A glutamine, flanked by hydrophobic residues along one strand, lies at the centre of this site on a histidine phosphatase family protein from Chitinophaga. A 70-residue minibinder was modelled against it, with one strand pairing with the target's and a helix lying alongside. All structures and outcomes here came from computation, and no affinity was measured.

Target sequence: MLRISLCLMLLWGIVCSMQPPGGAATTVVFVNCAETVHGTAGQVLTRTGHDQADQLVQFLRDQPVEAVYTPFMGCLKQTVAPLAASKNTEVRYFRDACESDPAVMEHILSEMLKKHTGKTIVICAPPKSILKMANLLGIKEKELKPGLGLFEELLIVNVFYGGEAVAQKLNMNFQKKV

Starting binder: MSRRERRILRRALRAARDLRALIRRFAARLAAARGRGARRFRLTATTVIRLRVRGERIVIKLPTLTIVVR

Predicted structure:
Amino acid sequence: MLRISLCLMLLWGIVCSMQPPGGAATTVVFVNCAETVHGTAGQVLTRTGHDQADQLVQFLRDQPVEAVYTPFMGCLKQTVAPLAASKNTEVRYFRDACESDPAVMEHILSEMLKKHTGKTIVICAPPKSILKMANLLGIKEKELKPGLGLFEELLIVNVFYGGEAVAQKLNMNFQKKV
Amino acid sequence: MSRRERRILRRALRAARDLRALIRRFAARLAAARGRGARRFRLTATTVIRLRVRGERIVIKLPTLTIVVR
């Protein structure tokens, strides 16, 4: 017997232009800045940093990313601009109030979740801001060992009604040498 | 565990499974890329499910998924 709720999830990409069923999780993909050239005031991406931005596009190729958010910083925009373009959308800016006013940050995040209920969004931000936003979603840093520090460490949070959450930390170590 | 809590847990486990499948498809695409850049990749995913059961917070950690792309 077909499971109607499973069929709706499998049609996620098609249903994104229609309202999903009530109770669908909102997915937030947190991304740190791609590799930058040290010592630049403008925080310029390296060649590897641009490759990392392209890898993000490939990682999310089949996902219906509805929106891409970042604070107004050059390296963060450069990190996610290829993804936004691939999804026919633009990078949206938000005020990163994680340190200055956590209550404002909580409001901003809550409004994003309401606007994108049942959808997938990407938030590119500095590691400390990602951890604070994850904490506001109910995930504590100690539950995500080791901590976030590098681009290759993506944090993906599914937020359900009732405050339940699933957090997954992905480490994509692309240049493990010898 | 209540019926509601079981439903939420099933949804959470399904979301974790779906992300792990996404990671495996991504790894397969990396492996299928032509091997001229003999680059090795290690992908690891740690999954944490956080639930509230009878007012108590419960944290469930799944086994770490590791994929080595050669």
């Amino acid at each position: 017997m077909l499971r109607i709720s499973l069929c709706l999830m499998l049609l996620w990409g098609i249903v994104c232009s229609m309202q999903p069923p009530g109770g669908a999780a909102t997915t937030v993909v947190f991304v740190n800045c791609a590799e930058t050239v040290h010592g630049t005031a403008g925080q310029v991406l390296t060649r590897t940093g641009h490759d990392q931005a392209d890898q993000l596009v490939q990682f999310l190729r089949d996902q219906p990313v509805e929106a891409v958010y970042t604070p107004f910083m050059g390296c963060l925009k450069q990190t996610v601009a290829p993804l936004a373009a691939s999804k026919n959308t633009e990078v949206r800016y938000f005020r990163d109030a994680c340190e200055s006013d956590p209550a404002v940050m909580e409001h901003i995040l809550s409004e994003m979740l309401k606007k994108h209920t049942g959808k997938t969004i990407v938030i590119c931000a500095p590691p400390k801001s990602i951890l604070k936003m994850a904490n506001l979603l109910g995930i504590k840093e100690k539950e995500l060992k080791p901590g976030l520090g590098l681009f290759e460490e993506l944090l993906i949070v599914n937020v359900f009604y009732g405050g339940e959450a699933v957090a997954q930390k992905l480490n994509m170590n692309f240049q493990k040498k010898v | 565990m209540s019926r509601r809590e079981r439903r939420i847990l099933r949804r959470a486990l399904r979301a974790a499974r779906d992300l792990r499948a996404l990671i495996r498809r991504f790894a397969a695409r990396l492996a299928a890329a032509r091997g001229r850049g003999a680059r090795r990749f290690r992908l690891t995913a740690t999954t944490v499910i956080r639930l509230r059961v009878r007012g108590e917070r419960i944290v469930i950690k799944l086994p770490t998924l590791t994929i080595v792309v050669r």

Each variant was made from, and compared with, the reference, meaning the best design up to that point. Mutated positions always belong to the binder.

## Variant 1: position 26

The first mutation was F to I at position 26, where the helix's phenylalanine packed against target Q58, F59, M172 and F174. Predicted binding dropped sharply. No reliable bound arrangement emerged, suggesting that a short, branched side chain could not replace the broad ring.

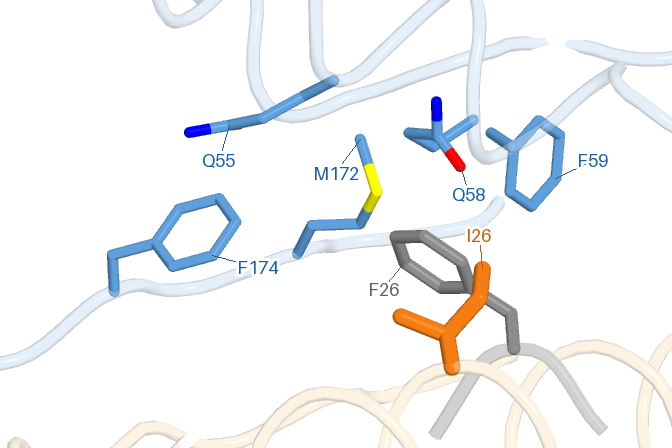
F to I at position 26 near target Q58, F59, M172 and F174, with the old side chain gray, the new one orange and target residues blue. Dashes in these pictures mark polar contacts in a single prediction; the discussion ignores those that don't recur across predictions.

## Variant 2: positions 15, 22 and 45

This variant combined A to R at position 15, L to E at 22 and A to E at 45. Helix residue L22 rested on target F59 and Q63, while both alanines made only glancing contacts. The mutations likely made a looser binder. E22 lost F59, and the other two gained no firm contact. Putting charge beside an aromatic ring may have been costly, although no mutation was tested separately.

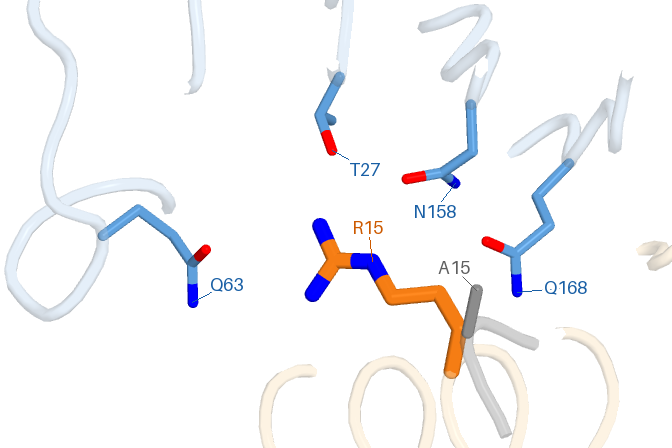
A to R at position 15, with target T27, Q63, N158 and Q168.

## Variant 3: position 44

T to V at position 44 altered a strand residue whose backbone hydrogen-bonded to target N171. The variant was predicted to bind as well as the reference and was not retained. Valine kept the bond, which needs no side-chain hydroxyl.

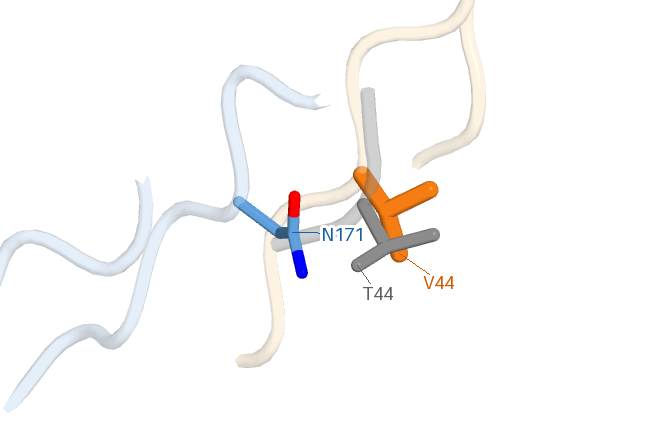
T to V at position 44, beside target N171.

## Variant 4: positions 40, 44 and 57

Next came R to E at position 40, T to S at 44 and R to L at 57. R40 brushed the target's C-terminal residues, T44 paired with target N171, and R57 lay near the like-charged target K140. Together the mutations lowered predicted binding. E40 had no lasting contact, S44 kept the backbone bond, and L57 only grazed target E143. These small changes did not reveal which mutation was responsible.

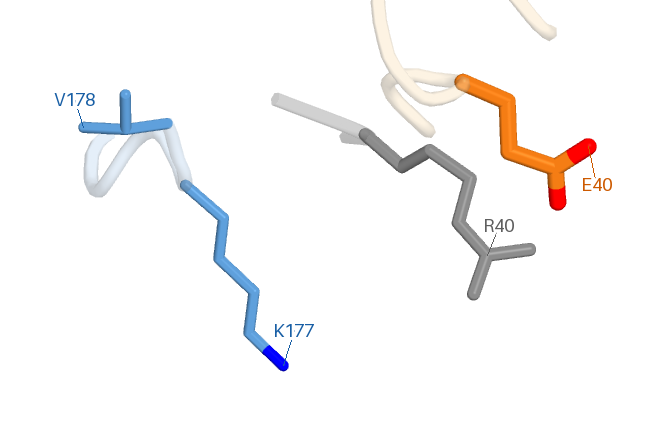
R to E at position 40, with target K177 and V178.

## Variant 5: position 50

R to V at position 50 replaced a strand arginine that touched target G138 and I139, hydrogen-bonding to the backbone of G138 and pairing with A165. The mutation was predicted to be highly beneficial, and this variant became the reference. Valine kept the I139 contact and the pairing. Binder R57 took over the bond to G138, and binder R52 gained a backbone bond to target E164. A compact, strand-favoring residue probably suited I139 and left its neighbors room to settle.

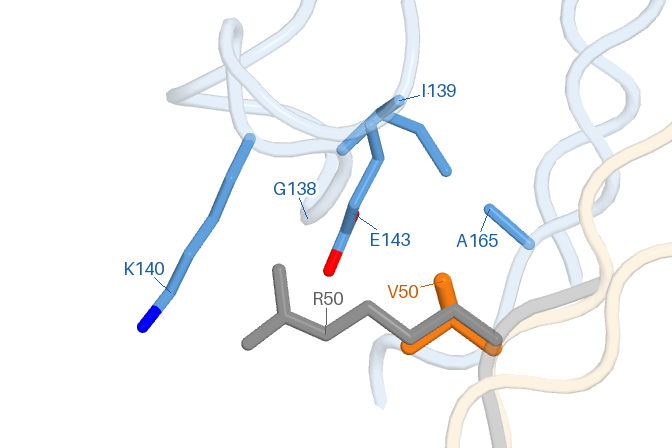
R to V at position 50, among target G138, I139, K140, E143 and A165.

## Variant 6: position 45

A to M at position 45 enlarged a strand residue that lightly touched target K169 and L170. Carrying it, the binder was expected to bind worse than the reference. Methionine added no firm packing, and binder T47 lost its hydrogen bond to target Q168, perhaps through crowding.

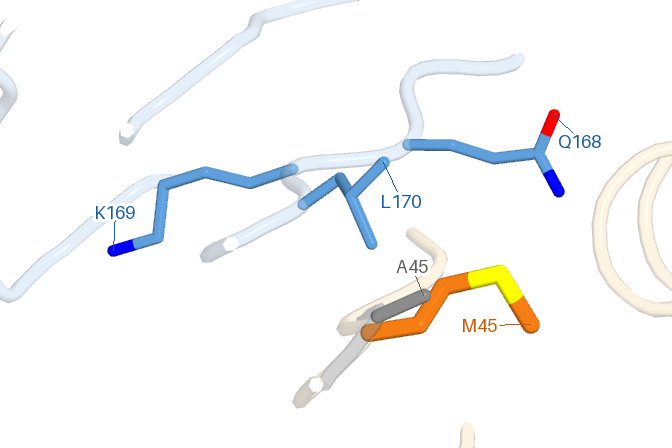
A to M at position 45, near target Q168, K169 and L170.

## Variant 7: positions 11, 29 and 51

The mutations were R to Q at position 11, R to Y at 29 and L to N at 51. On the target, R11 touched F160 and L51 grazed E164, while R29 formed a salt bridge with D62 and a hydrogen bond to the Q58 backbone. Modelled binding fell steeply. The binder shifted, with Q11 disengaged, Y29 against target F59 and F174, and N51 against E164. Losing arginine contacts at both ends of the helix may have unseated it, but the individual effects were unresolved.

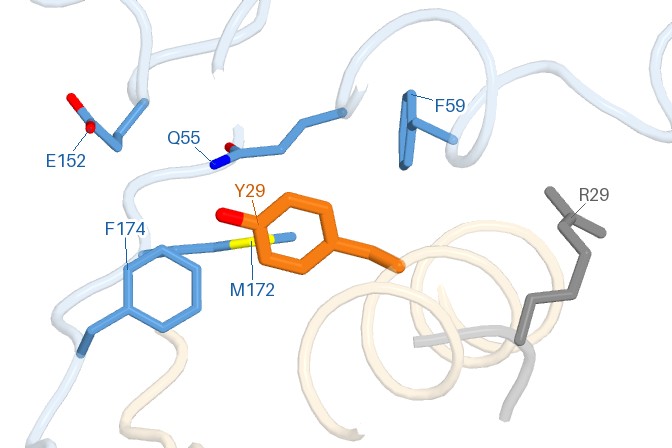
R to Y at position 29, with the old binder overlaid on the new pose near target F59, M172 and F174.

## Variant 8: position 46

T to E at position 46 changed a residue paired through its backbone with target K169. This likely made the binder neither tighter nor looser, and the reference stood. Glutamate preserved the pairing and packed against the lysine, but formed no salt bridge despite their opposite charges.

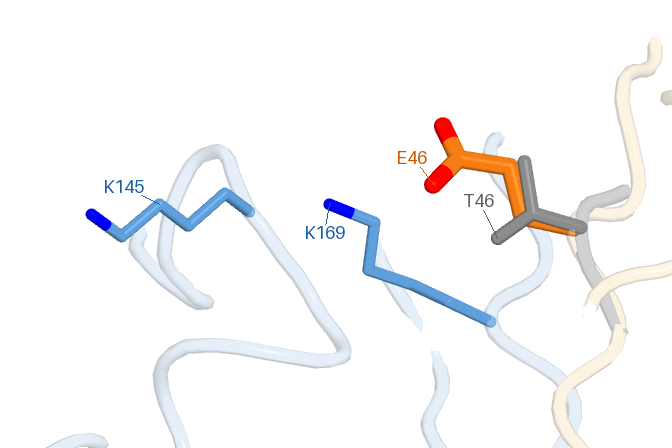
T to E at position 46, with target K145 and K169.

## Variant 9: position 16

A to N at position 16 affected a helix residue just within reach of target Q168. The variant was predicted to bind worse. Asparagine gained no hydrogen bond, and binder L19 exchanged target I156 for L170. A polar group without a partner may have disturbed the local packing.

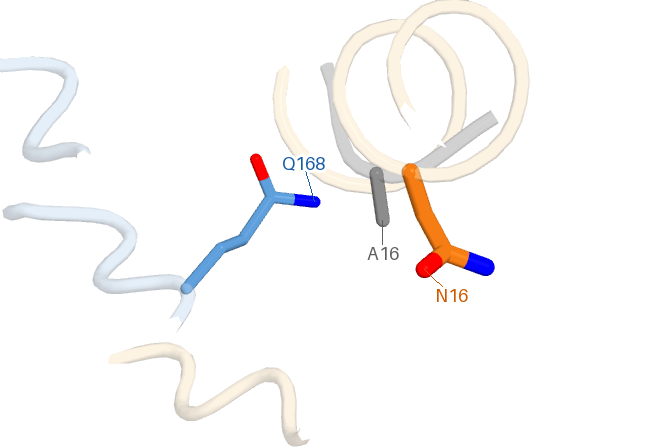
A to N at position 16, beside target Q168.

## Variant 10: position 41

F to H at position 41 replaced a strand residue that, in this reference, only skimmed target K176. Introducing histidine reduced computed binding. It made similarly faint contact with target N173, so the contacts did not explain the decline.

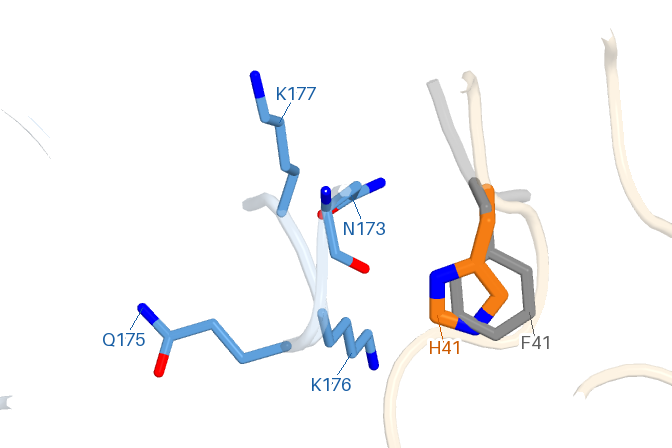
F to H at position 41, near target N173, Q175, K176 and K177.

## Variant 11: position 26

F to M at position 26 exchanged the ring lying against target Q58, F59 and M172 for a flexible chain. The prediction was strongly detrimental to binding. Methionine kept F59 but turned toward target L60 and Q63, while binder L22 lost F59 and binder R29 lost its bond to Q58. As with isoleucine, hydrophobicity alone seemed insufficient.

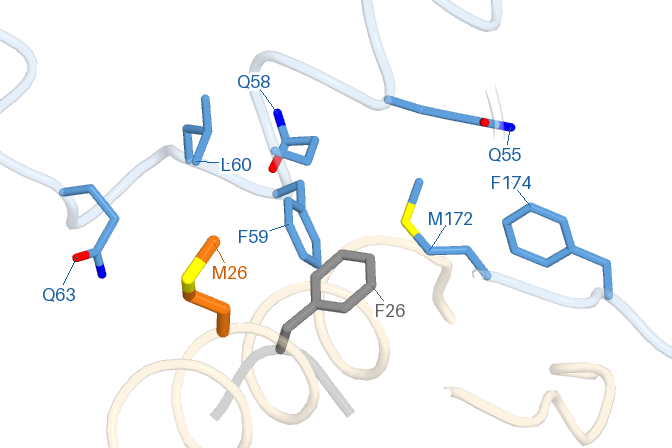
F to M at position 26, with target Q58, F59, L60, Q63 and M172.

## Variant 12: position 26

F to Y at position 26 added a hydroxyl to the same ring. Carrying tyrosine, the binder was expected to bind like the reference, which kept phenylalanine. Tyrosine retained target Q58, F59 and M172 and also reached F174. Taken together, the three substitutions pointed to a need for a flat aromatic side chain.

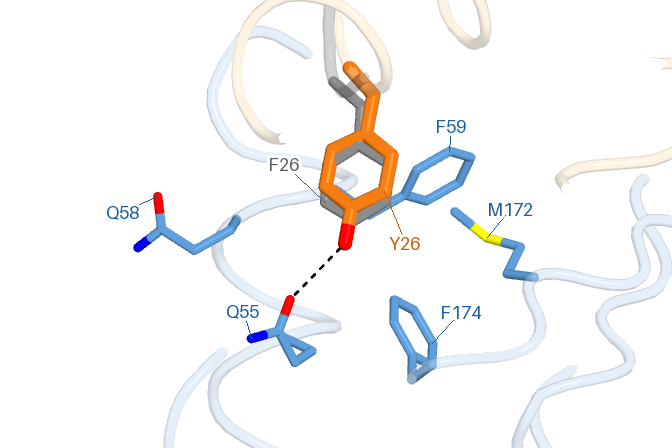
F to Y at position 26, among target Q58, F59, M172 and F174.

## Variant 13: position 19

L to N at position 19 put a polar group where the helix packed against target I156 and Q168. Predicted binding rose, making this the new reference. Asparagine kept both contacts and hydrogen-bonded to target N158, while binder I23 gained packing against target F59 and Q168. Similar in size to leucine, it probably filled the space while satisfying a polar neighbor.

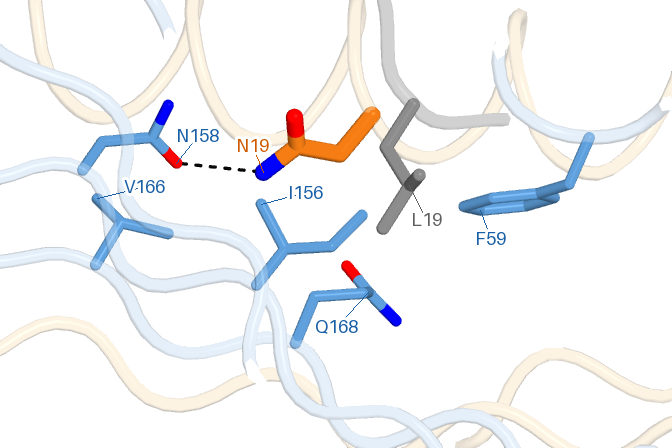
L to N at position 19, with target I156, N158 and Q168.

## Variant 14: positions 8, 19 and 43

Three side chains were shortened: I to A at position 8, N to S at 19 and L to A at 43. I8 had touched target E164, N19 had bonded to N158, and L43 had rested on M172. The result was likely a much looser binder. Both alanines kept their partners, but serine bonded to target Q168 and gave up I156 and N158. The combined loss of bulk may have left the interface underfilled.

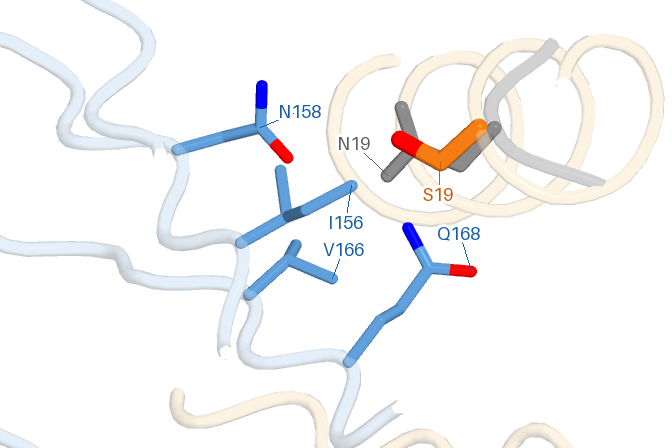
N to S at position 19, near target I156, N158, V166 and Q168.

## Variant 15: position 16

A to V at position 16 enlarged the alanine bordering target V166 and Q168. In the model the variant bound equally well, and it was not adopted. Valine packed against V166, though two contacts elsewhere lapsed. Its nonpolar surface may explain why it was tolerated better than asparagine.

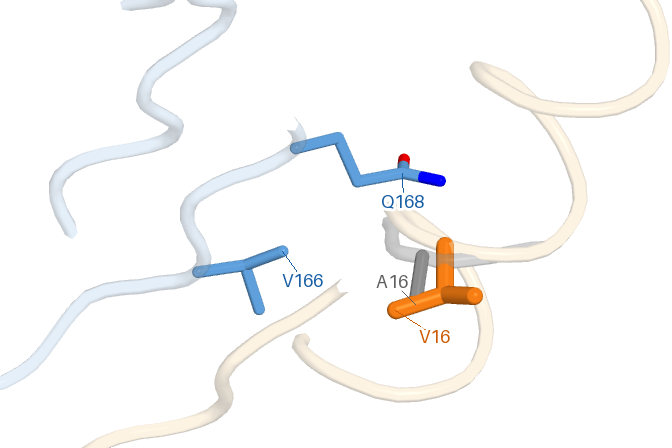
A to V at position 16, with target V166 and Q168.

## Variant 16: position 47

T to V at position 47 altered a strand threonine that both packed against and hydrogen-bonded to target Q168. Introducing valine greatly lowered predicted binding. The packing survived, but the bond disappeared, as did binder R52's bond to target E164. Because the two side chains are nearly the same shape, the hydroxyl was the likely difference. The same exchange had been harmless at position 44, where the bond came from the backbone.

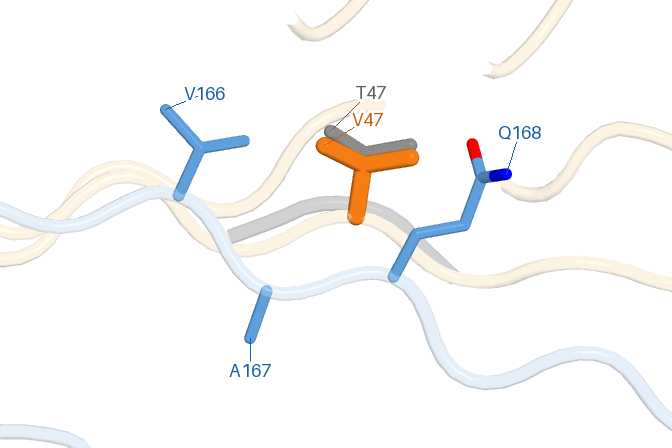
T to V at position 47, beside target V166, A167 and Q168.

## Variant 17: positions 8, 43 and 44

This variant joined I to R at position 8, L to F at 43 and T to V at 44. The old residues contacted target E164, M172 and N171, respectively. The combination was predicted to benefit binding and became the reference. R8 added target G162, F43 spanned target L170, M172 and F174, and V44 kept the strand pairing. Binder R11 replaced R4 in a salt bridge with E164. Broader hydrophobic coverage and added positive charge were both plausible causes and could not be separated; V44 alone had earlier been neutral.

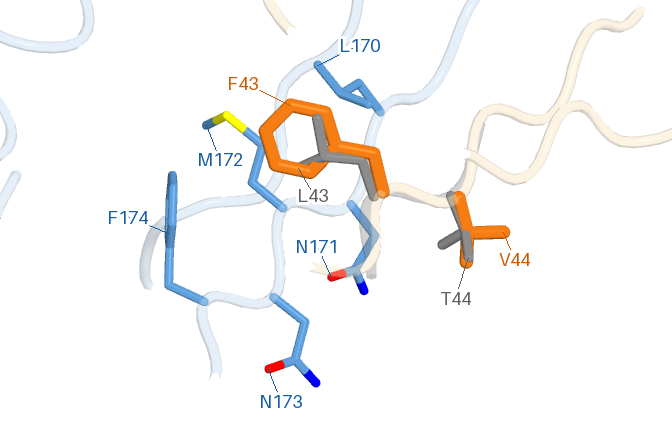
L to F at position 43 and T to V at 44, along target L170, N171, M172, N173 and F174.

## Variant 18: positions 29, 45 and 51

The mutations were R to D at position 29, A to Q at 45 and L to H at 51. R29 engaged target Q58, R61 and D62, A45 lay lightly against target Q168 to L170, and L51 packed on target E164. Carrying all three, the binder was expected to bind far worse. D29 formed a salt bridge with R61, Q45 bonded to Q168, and H51 bonded to E164. However, the Q58 and D62 interactions vanished, and binder L30 and F43 lost target F174. The new polar pairs apparently did not make up for these losses, though no single mutation could be blamed.

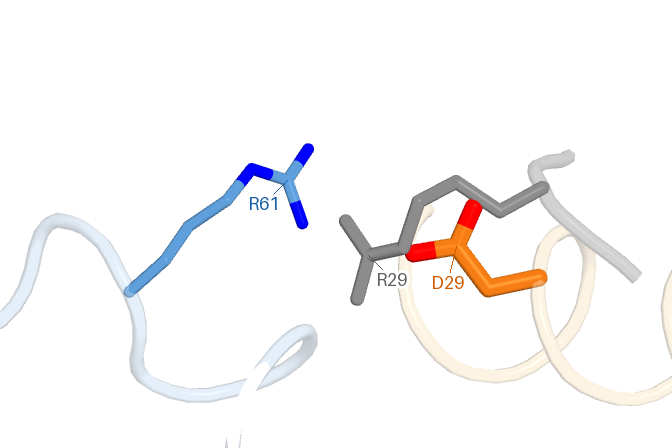
R to D at position 29, with the old binder overlaid on the new pose beside target R61.

## What the target wants

Variant 17 was the best design overall, with a confidently modelled interface and far better predicted binding than the start. It carried R8, N19, F43, V44 and V50.

Final binder: MSRRERRRLRRALRAARDNRALIRRFAARLAAARGRGARRFRFVATTVIVLRVRGERIVIKLPTLTIVVR

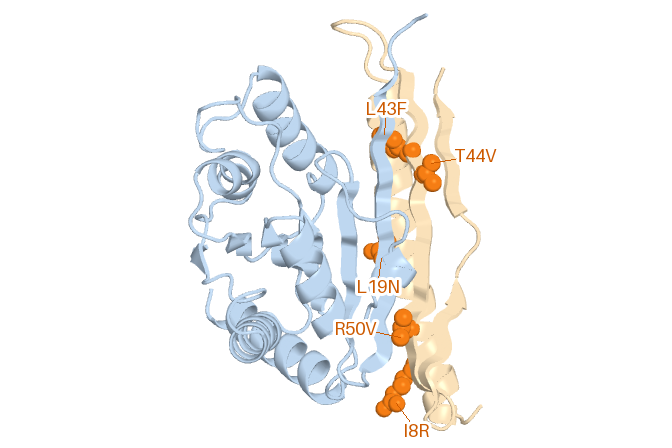
The final complex, with the target pale blue, the binder pale orange and side chains that differ from the start as orange spheres.

The predictions favored a binder strand paired with target A165 to Q175, with some freedom of side chain at positions 44 and 46. Single mutations gave the clearest preferences: an aromatic ring at 26 against target F59 and M172, threonine at 47 to bond with Q168, asparagine at 19 to reach N158, and compact valine at 50 against I139.

Evidence from combined mutations was less certain. It favored phenylalanine at 43 over the target's L170, M172 and F174, leucine at 22 beside F59, arginines at 8 and 11 near E164, and arginine at 29 facing D62.

The predictions argued against nonaromatic residues at 26, loss of the hydroxyl at 47, extra bulk at 45, an unpartnered polar group at 16 and histidine at 41. New polar contacts were favored where they preserved the surrounding packing.